# Designing a minibinder against a LysR substrate-binding domain-containing protein

The target was a LysR substrate-binding domain-containing protein from Pseudomonadota.

Target sequence: MAVGPPLRVAVVAAPGYLSDHTTPMEPADLTAHRCVAYRNAHGDLSSWSFKRDSRAVTVTPGRGPMLNDGDLLVAAALEGFGILYILEDLVAAPIADGRLTRLLEPWCEPFAGYHLYYPDRRGTTAFELFKETLRASRAV

Starting binder sequence: QESFEEFKREFKRAIRENFRILRELRDKGEISEEELDDFFNLFNEASDKFHSFEDELERFLRREQQ

Modelled complex:
Amino acid sequence: MAVGPPLRVAVVAAPGYLSDHTTPMEPADLTAHRCVAYRNAHGDLSSWSFKRDSRAVTVTPGRGPMLNDGDLLVAAALEGFGILYILEDLVAAPIADGRLTRLLEPWCEPFAGYHLYYPDRRGTTAFELFKETLRASRAV
Amino acid sequence: QESFEEFKREFKRAIRENFRILRELRDKGEISEEELDDFFNLFNEASDKFHSFEDELERFLRREQQ
């Protein structure tokens, strides 16, 4: 049984970043890029998970600012500091108005919310960002 | 608790402003991509220590409220 609507991540970068850097065409290309990465309060850096058809790829972001706040992650991406992997809902407006360009979309397949209820307890970036979204919403 | 939350909001606002300034310096050619990477390395180290402190303080305050 599905719980809530499907979720999807977005990989985004500002046009200014992309004008100075080769556009990534697959997840492995991200290792050559500055990445705006989520790191929780314990210092754990979330991996970026991708899936296209039957292929699954995980990338560990290596260079760039590491932040534990969704607003700051988006702010860093908007300033052109690098590529961001985040829940689509958090960047829908800047994608729609062109301040962020969507990348690697074929690798960002939707997933059902009930996957968070039947946990693979591994800390994928999408799952960690969903948890942070819930925590941030509770603070409001 | 509320003044600590306000401090965190003010700290976040300051980080955004520093990002804006940093972008301006890069756009003017006053820092290189390598210098920007060096800044983020230092930023990450400092930020990590701040979050460790924050986490310890929140745990302490929760215990005092119980």

All structures and binding outcomes here were predicted by computation, and none was measured in an experiment.

## Step 1: R23N/N44S

In the starting design, the first parent, R23 on helix 1 formed a salt bridge with the target's E79 and lay against F81. N44 on helix 2 hydrogen-bonded to the target's R39 and the backbone of G64 and M66.

Predicted binding was reduced. The binder moved, N23 kept only F81, and S44 bonded to R39 and M66 but not G64. The lost salt bridge was a plausible cost, as asparagine is short and uncharged.

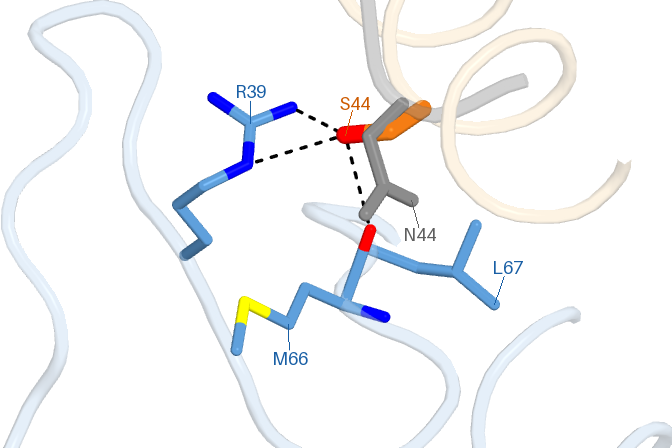
N44S near the target's R39, M66 and L67, with the old binder laid onto the new pose (old side chain gray, new orange, target residues blue). Only one of the repeated predictions is pictured each time, with dashes for its possible hydrogen bonds; the text goes by what most predictions agree on, which may be fewer bonds.

## Step 2: F19L/E33A/L36A

The binder's F19 sat against the target's L67, A76 and F81. On helix 2, E33 paired with the target's R34, and L36 touched R34 and F81.

The predicted effect was strongly negative, and the binder could not be placed reliably. Shrinking two hydrophobic side chains while removing a charge pair probably took away too much support.

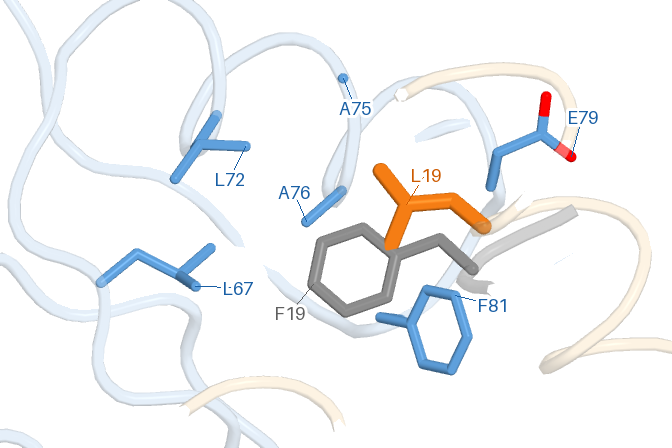
F19L with the target's L67, L72, A75, A76, E79 and F81.

## Step 3: R16D/F19G/R20Y

Along helix 1, R16 formed a salt bridge with the target's D71, F19 covered the hydrophobic patch around L67 and F81, and R20 grazed E79.

This variant ranked far worse, with no dependable binding mode. Aspartate would likely repel D71, while glycine would leave the patch uncovered and could weaken the helix.

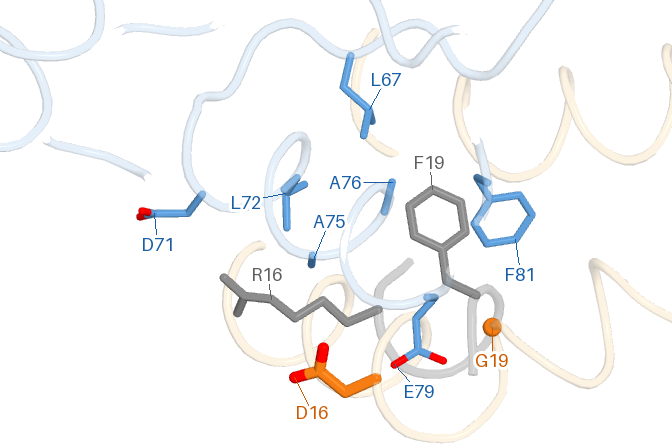
F19G and R16D with the target's L67, D71, L72, A75, A76, E79 and F81.

## Step 4: L22F/F43L

The binder's L22 rested on the target's F81, and F43 on its L67.

The swap was computed to be unfavorable. F22 only brushed F81, L43 met L72 instead of L67, and the repositioned binder lost the K12 salt bridge to the target's D69. Shape seemed to matter here, since both positions stayed hydrophobic.

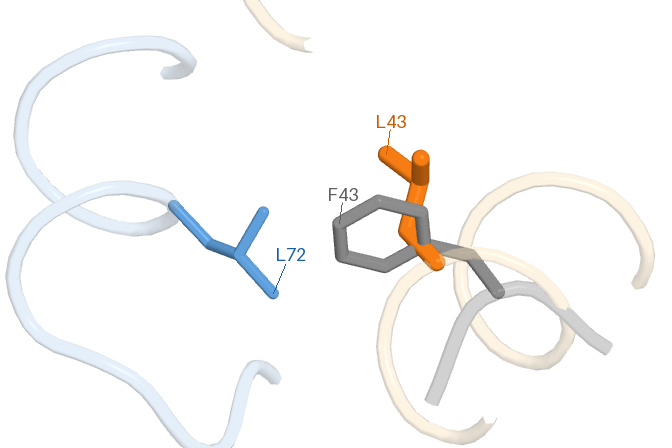
F43L beside the target's L72, with the old binder laid onto the new pose.

## Step 5: L36A/A46M/H51G

On helix 2, L36 touched the target's R34 and F81, A46 had no consistent partner, and H51 hydrogen-bonded to the target's N68.

The design ranked worse, and its placement was uncertain. Trimming side chains at both ends of this helix's binding face may have loosened it, though A46M could also have contributed.

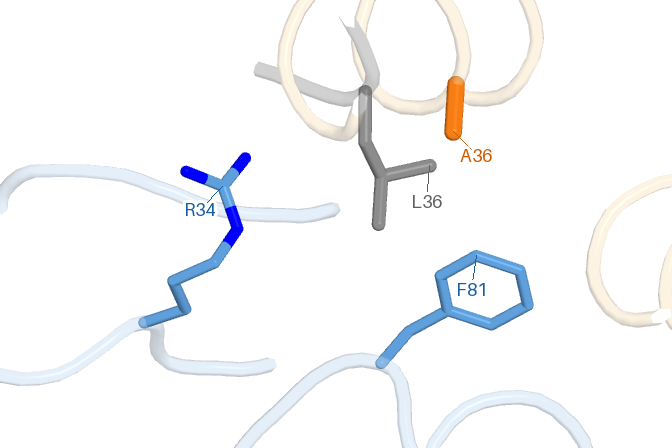
L36A with the target's R34 and F81.

## Step 6: F40L/N44S/H51G

The binder's F40 lay across the target's R34, G64, P65 and F81. N44 bonded to R39, G64 and M66, and H51 to N68.

Predicted binding was essentially unchanged, and the parent was retained. L40 kept P65 and F81, S44 held the M66 backbone, and G51 made little contact. The binder's S47 now reached the target's L67 and the N68 backbone, perhaps offsetting the losses.

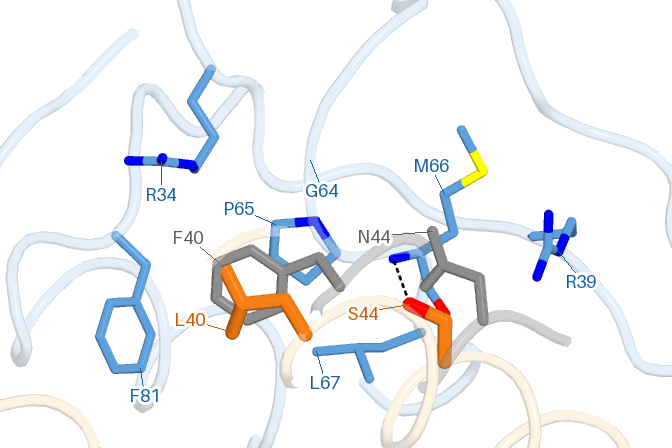
N44S and F40L with the target's R34, R39, G64, P65, M66, L67 and F81.

## Step 7: K12D/F19V

On helix 1, K12 formed salt bridges with the target's D69 and D71 and leaned on L72, while F19 reached L67, A76 and F81.

The predicted effect was negative. In an altered pose, D12 put a negative charge near D71, and V19 touched A75, E79 and F81 but lost L67 and A76. Repulsion and shorter reach probably both counted.

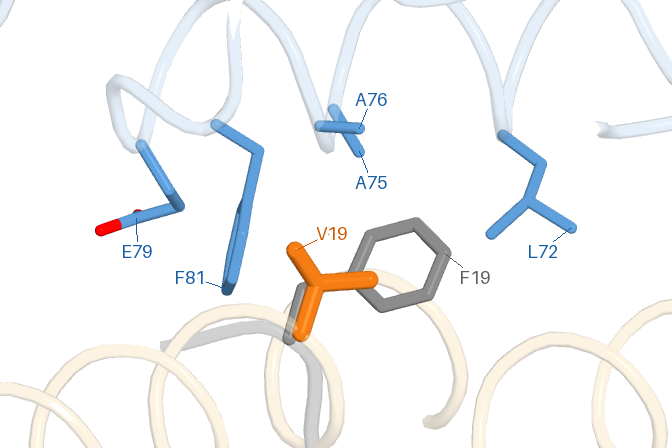
F19V with the target's L72, A75, A76, E79 and F81, the old binder laid onto the new pose.

## Step 8: K12R/F40R

The binder's K12 paired with the target's D69 and D71, and F40 spanned R34, G64, P65 and F81.

Predicted binding was sharply reduced, and no convincing complex emerged. R12 preserved the charge, so suspicion fell more on R40, which would bring a positive charge to a largely nonpolar spot beside the target's R34.

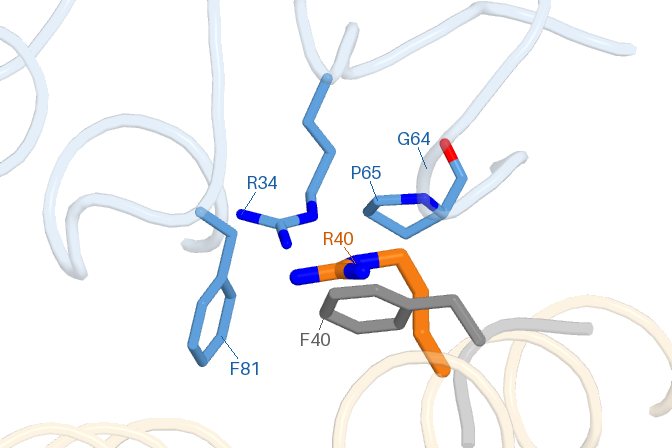
F40R with the target's R34, G64, P65 and F81, the variant laid onto the earlier design's pose.

## Step 9: K12L/R16L/L36I/F40L

The binder's K12 and R16 supplied the salt bridges to the target's D69 and D71. L36 and F40 both contacted its R34 and F81.

The combination ranked worse, and the binder settled differently. L12 touched D71 and L72, L16 made only glancing contact, and I36 and L40 kept F81 but lost R34. Leucines could not balance the target's aspartates, a likely source of the decline.

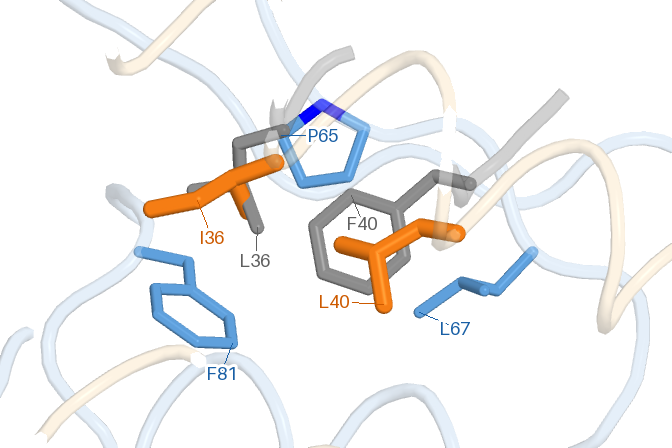
F40L and L36I with the target's P65, L67 and F81, the old binder laid onto the new pose.

## Step 10: Q1S/D38Q

Neither Q1, at the binder's N terminus, nor D38 on helix 2 made lasting contact with the target.

Predicted binding was improved, and this design became the parent. S1 and Q38 also stayed off the target, so contacts did not explain the gain. Removing an aspartate from an acidic stretch might have steadied helix 2.

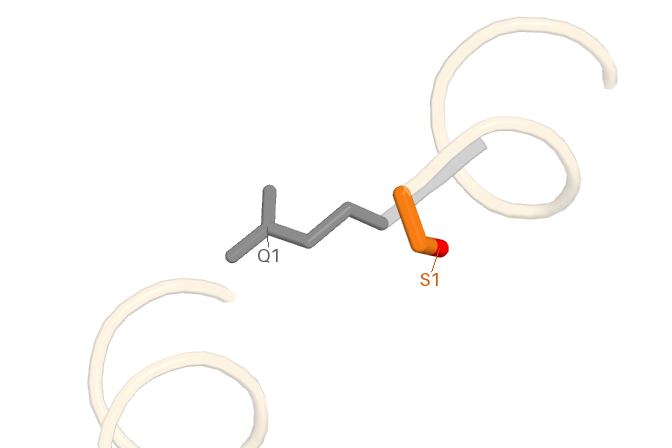
Q1S, with no target residue close enough to draw.

## Step 11: F19I/H51N

The binder's F19 contacted the target's L67, A76 and F81, while H51 only skimmed A41 and N68 in this parent.

These changes were computed to be unfavorable. The binder shifted and N51 found no regular partner. Like valine, I19 touched A75, E79 and F81 instead of L67 and A76, suggesting that β-branched side chains fitted the ring's site poorly.

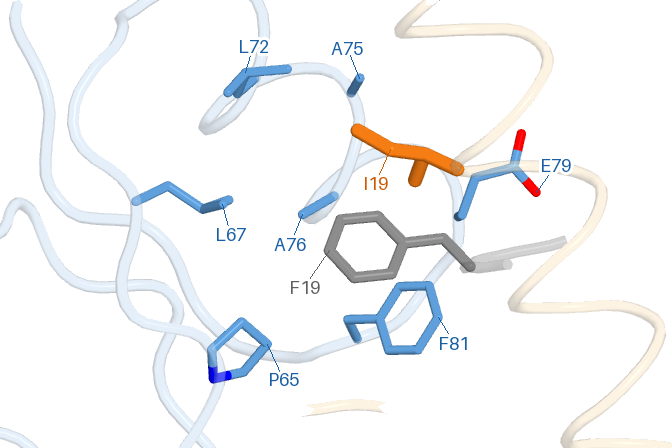
F19I with the target's P65, L67, L72, A75, A76, E79 and F81.

## Step 12: I15M/N44S/E45D/Q65N

The binder's I15 lay against the target's L72, and N44 bonded to R39, G64 and M66. E45 and Q65, both on helix 2, were away from the interface.

The predicted effect was positive, and all four changes were carried forward. M15 kept L72, S44 kept the M66 backbone bond, and D45 and N65 remained unengaged. The binder's F19 added the target's L72 and A75, and S47 gained L67, although L36 and F43 lost their contacts. A snugger fit around F19 may have helped, but no single change could be credited.

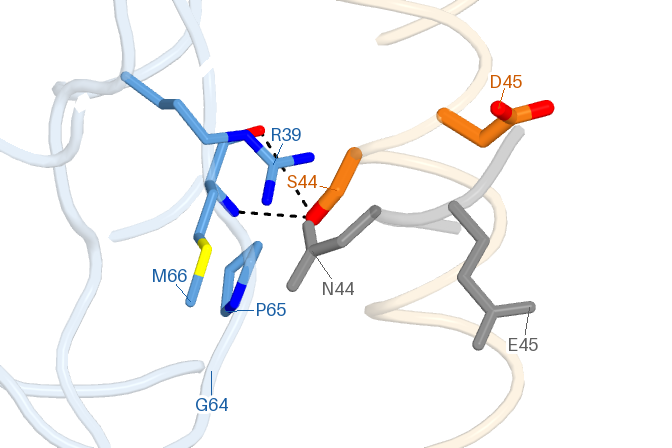
N44S and E45D with the target's R39, G64, P65 and M66.

## Step 13: F19L/E30A/D48H

The binder's F19 now touched the target's L67, L72, A75, A76 and F81. E30, in the connecting loop, had no partner, and D48 formed a salt bridge with the target's R39.

Against the new parent, this ranked worse. L19 lost L67 and L72, and H48 traded the salt bridge for a bond to the R39 backbone and contact with L67 and N68. Leucine again seemed too small for position 19.

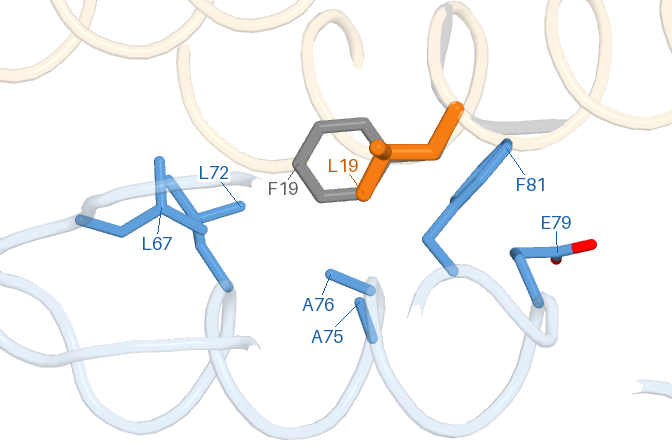
F19L with the target's L67, L72, A75, A76, E79 and F81.

## Step 14: K12H/R23H/D37E/S44E

The binder's K12 paired with the target's D69 and D71, R23 with E79, and D37 with R34 and R63. S44 bonded to the M66 backbone.

The predicted effect was severely negative, leaving no trustworthy pose. Mostly neutral histidines would replace the salt bridges poorly, and E44 may have crowded the target's loop.

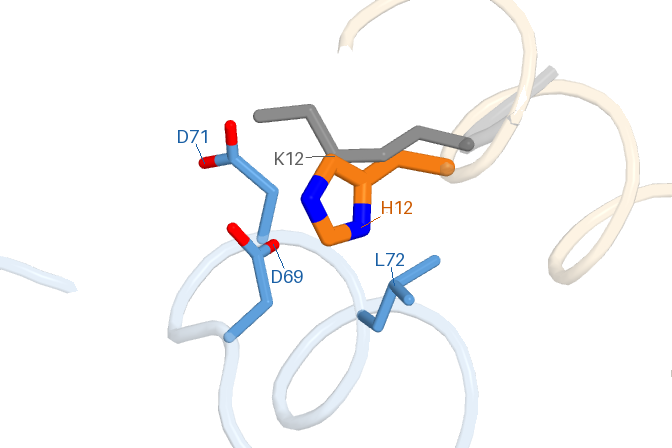
K12H with the target's D69, D71 and L72, the variant laid onto the earlier design's pose.

## Step 15: F11A/K12G/S47T

The binder's F11 grazed the target's L72, and K12 bridged D69 and D71. S47 touched L67 and hydrogen-bonded to both the backbone and side chain of N68.

Predicted binding was greatly reduced. A11 lost contact, G12 scarcely reached L72, and T47 touched N68 without the hydrogen bonds. Losing polar anchors on both helices was the likely cause, perhaps along with a less stable helix 1.

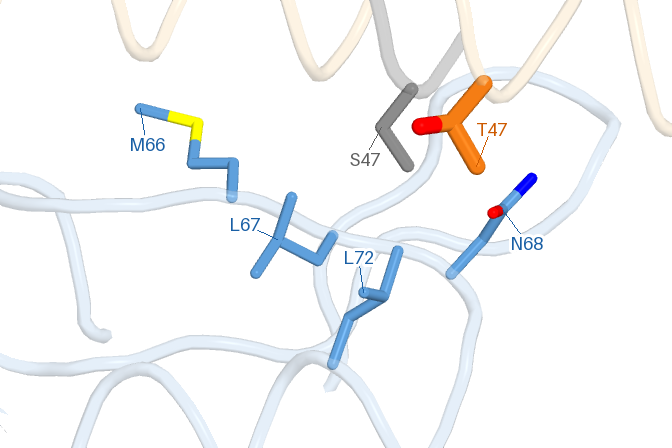
S47T with the target's M66, L67, N68 and L72.

## Step 16: F19L/F40L

The binder's F19 covered the target's L67, L72, A75, A76 and F81, and F40 met R34, G64, P65 and F81.

The pair was computed to be unfavorable. L19 once more lost L67 and L72, while L40 kept just P65 and F81. Since F40L had been tolerated in step 6, F19L was the likelier cause.

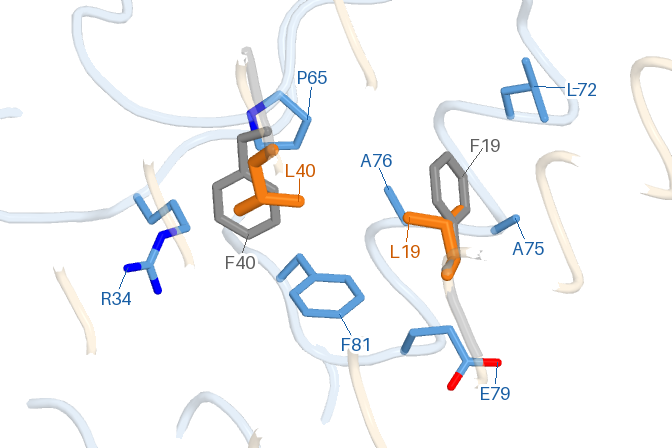
F19L and F40L with the target's R34, P65, L72, A75, A76, E79 and F81.

## Step 17: L22T/F40L/S52K

The binder's L22 and F40 shared the target's F81, with F40 also touching R34, G64 and P65. S52 on helix 2 had no stable contact.

This design ranked better and became the parent. T22 kept F81, L40 held P65 and F81, and K52 brushed the target's A41. The binder's L36 regained R34 and F81, although D48 lost its salt bridge to R39. With F19 intact, smaller side chains may have let the helices settle around the target's F81.

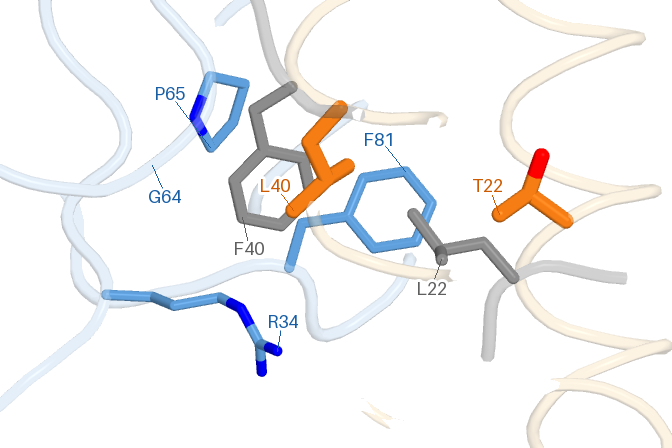
F40L and L22T with the target's R34, G64, P65 and F81.

## Step 18: R9S/M15F/R16Q/H51L

On helix 1, R9 was free of the target, M15 touched its L72 and R16 its A75. On helix 2, H51 met the target's A41 and hydrogen-bonded to N68.

Predicted binding was reduced. S9 stayed free, F15 kept L72, and Q16 made only faint contact. L51 lay against the target's N40, A41 and N68 without the hydrogen bond. That loss, or having less positive charge facing an acidic surface, could have been responsible.

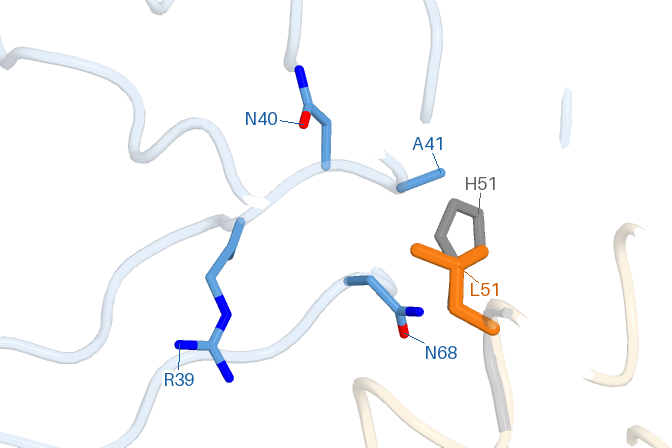
H51L with the target's R39, N40, A41 and N68.

## Step 19: E10S/N41D

Neither E10 on helix 1 nor N41 on helix 2 consistently touched the target.

Predicted binding was about the same, so the parent stood. S10 and D41 also remained outside the interface, which showed only minor adjustments.

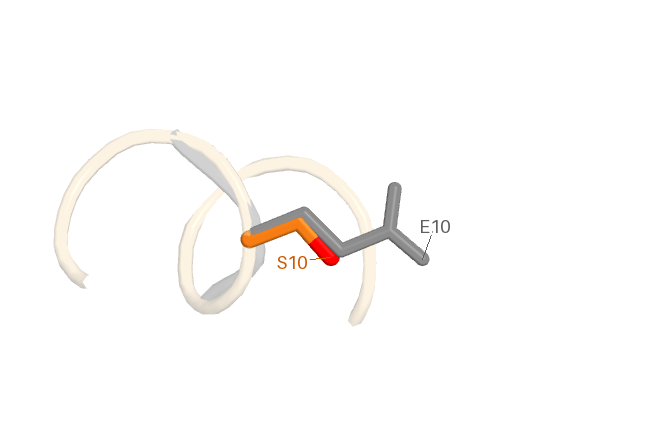
E10S, with the old binder laid onto the new pose and no target residue close enough to draw.

## The final design

The best design came from step 17 and carried Q1S/I15M/L22T/D38Q/F40L/N44S/E45D/S52K/Q65N. It ranked far better than the start, with a confidently predicted interface.

Final sequence: SESFEEFKREFKRAMRENFRITRELRDKGEISEEELDQFLNLFSDASDKFHKFEDELERFLRRENQ

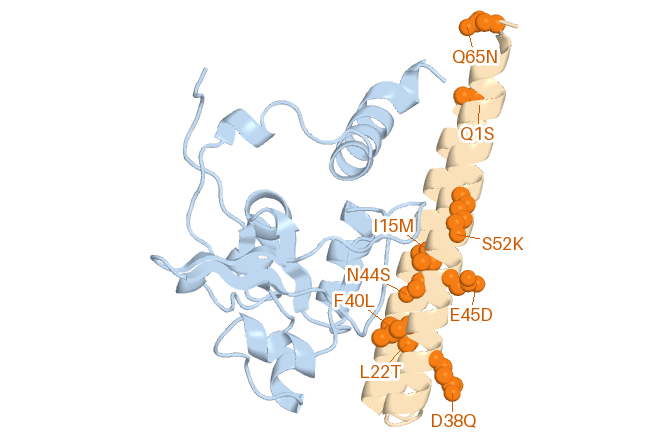
The final complex, with the target pale blue, the binder pale orange and side chains that differ from the start as orange spheres.

## What this target wants from a binder

Every step combined changes, so these preferences are inferences. The predictions favored phenylalanine at binder position 19, covering the target's L67, L72, A75, A76 and F81. Around it, they favored M15 on L72 and moderately sized side chains, T22, L36 and L40, around F81.

They also favored complementary charges. The binder's K12 faced the target's D69 and D71, with R16 nearby, and R23 faced E79, while E33 and D37 met the basic patch of R34 and R63. Further along helix 2, the small polar S44 and S47 bonded to the target's M66 and N68, with H51 adding a bond to N68.

The predictions argued against smaller or β-branched side chains at binder position 19, alanine at 36, arginine at 40, and neutral or acidic residues at 12, 16 and 23. Even arginine at 12 appeared only in a variant that ranked far worse, leaving lysine the best-supported choice there.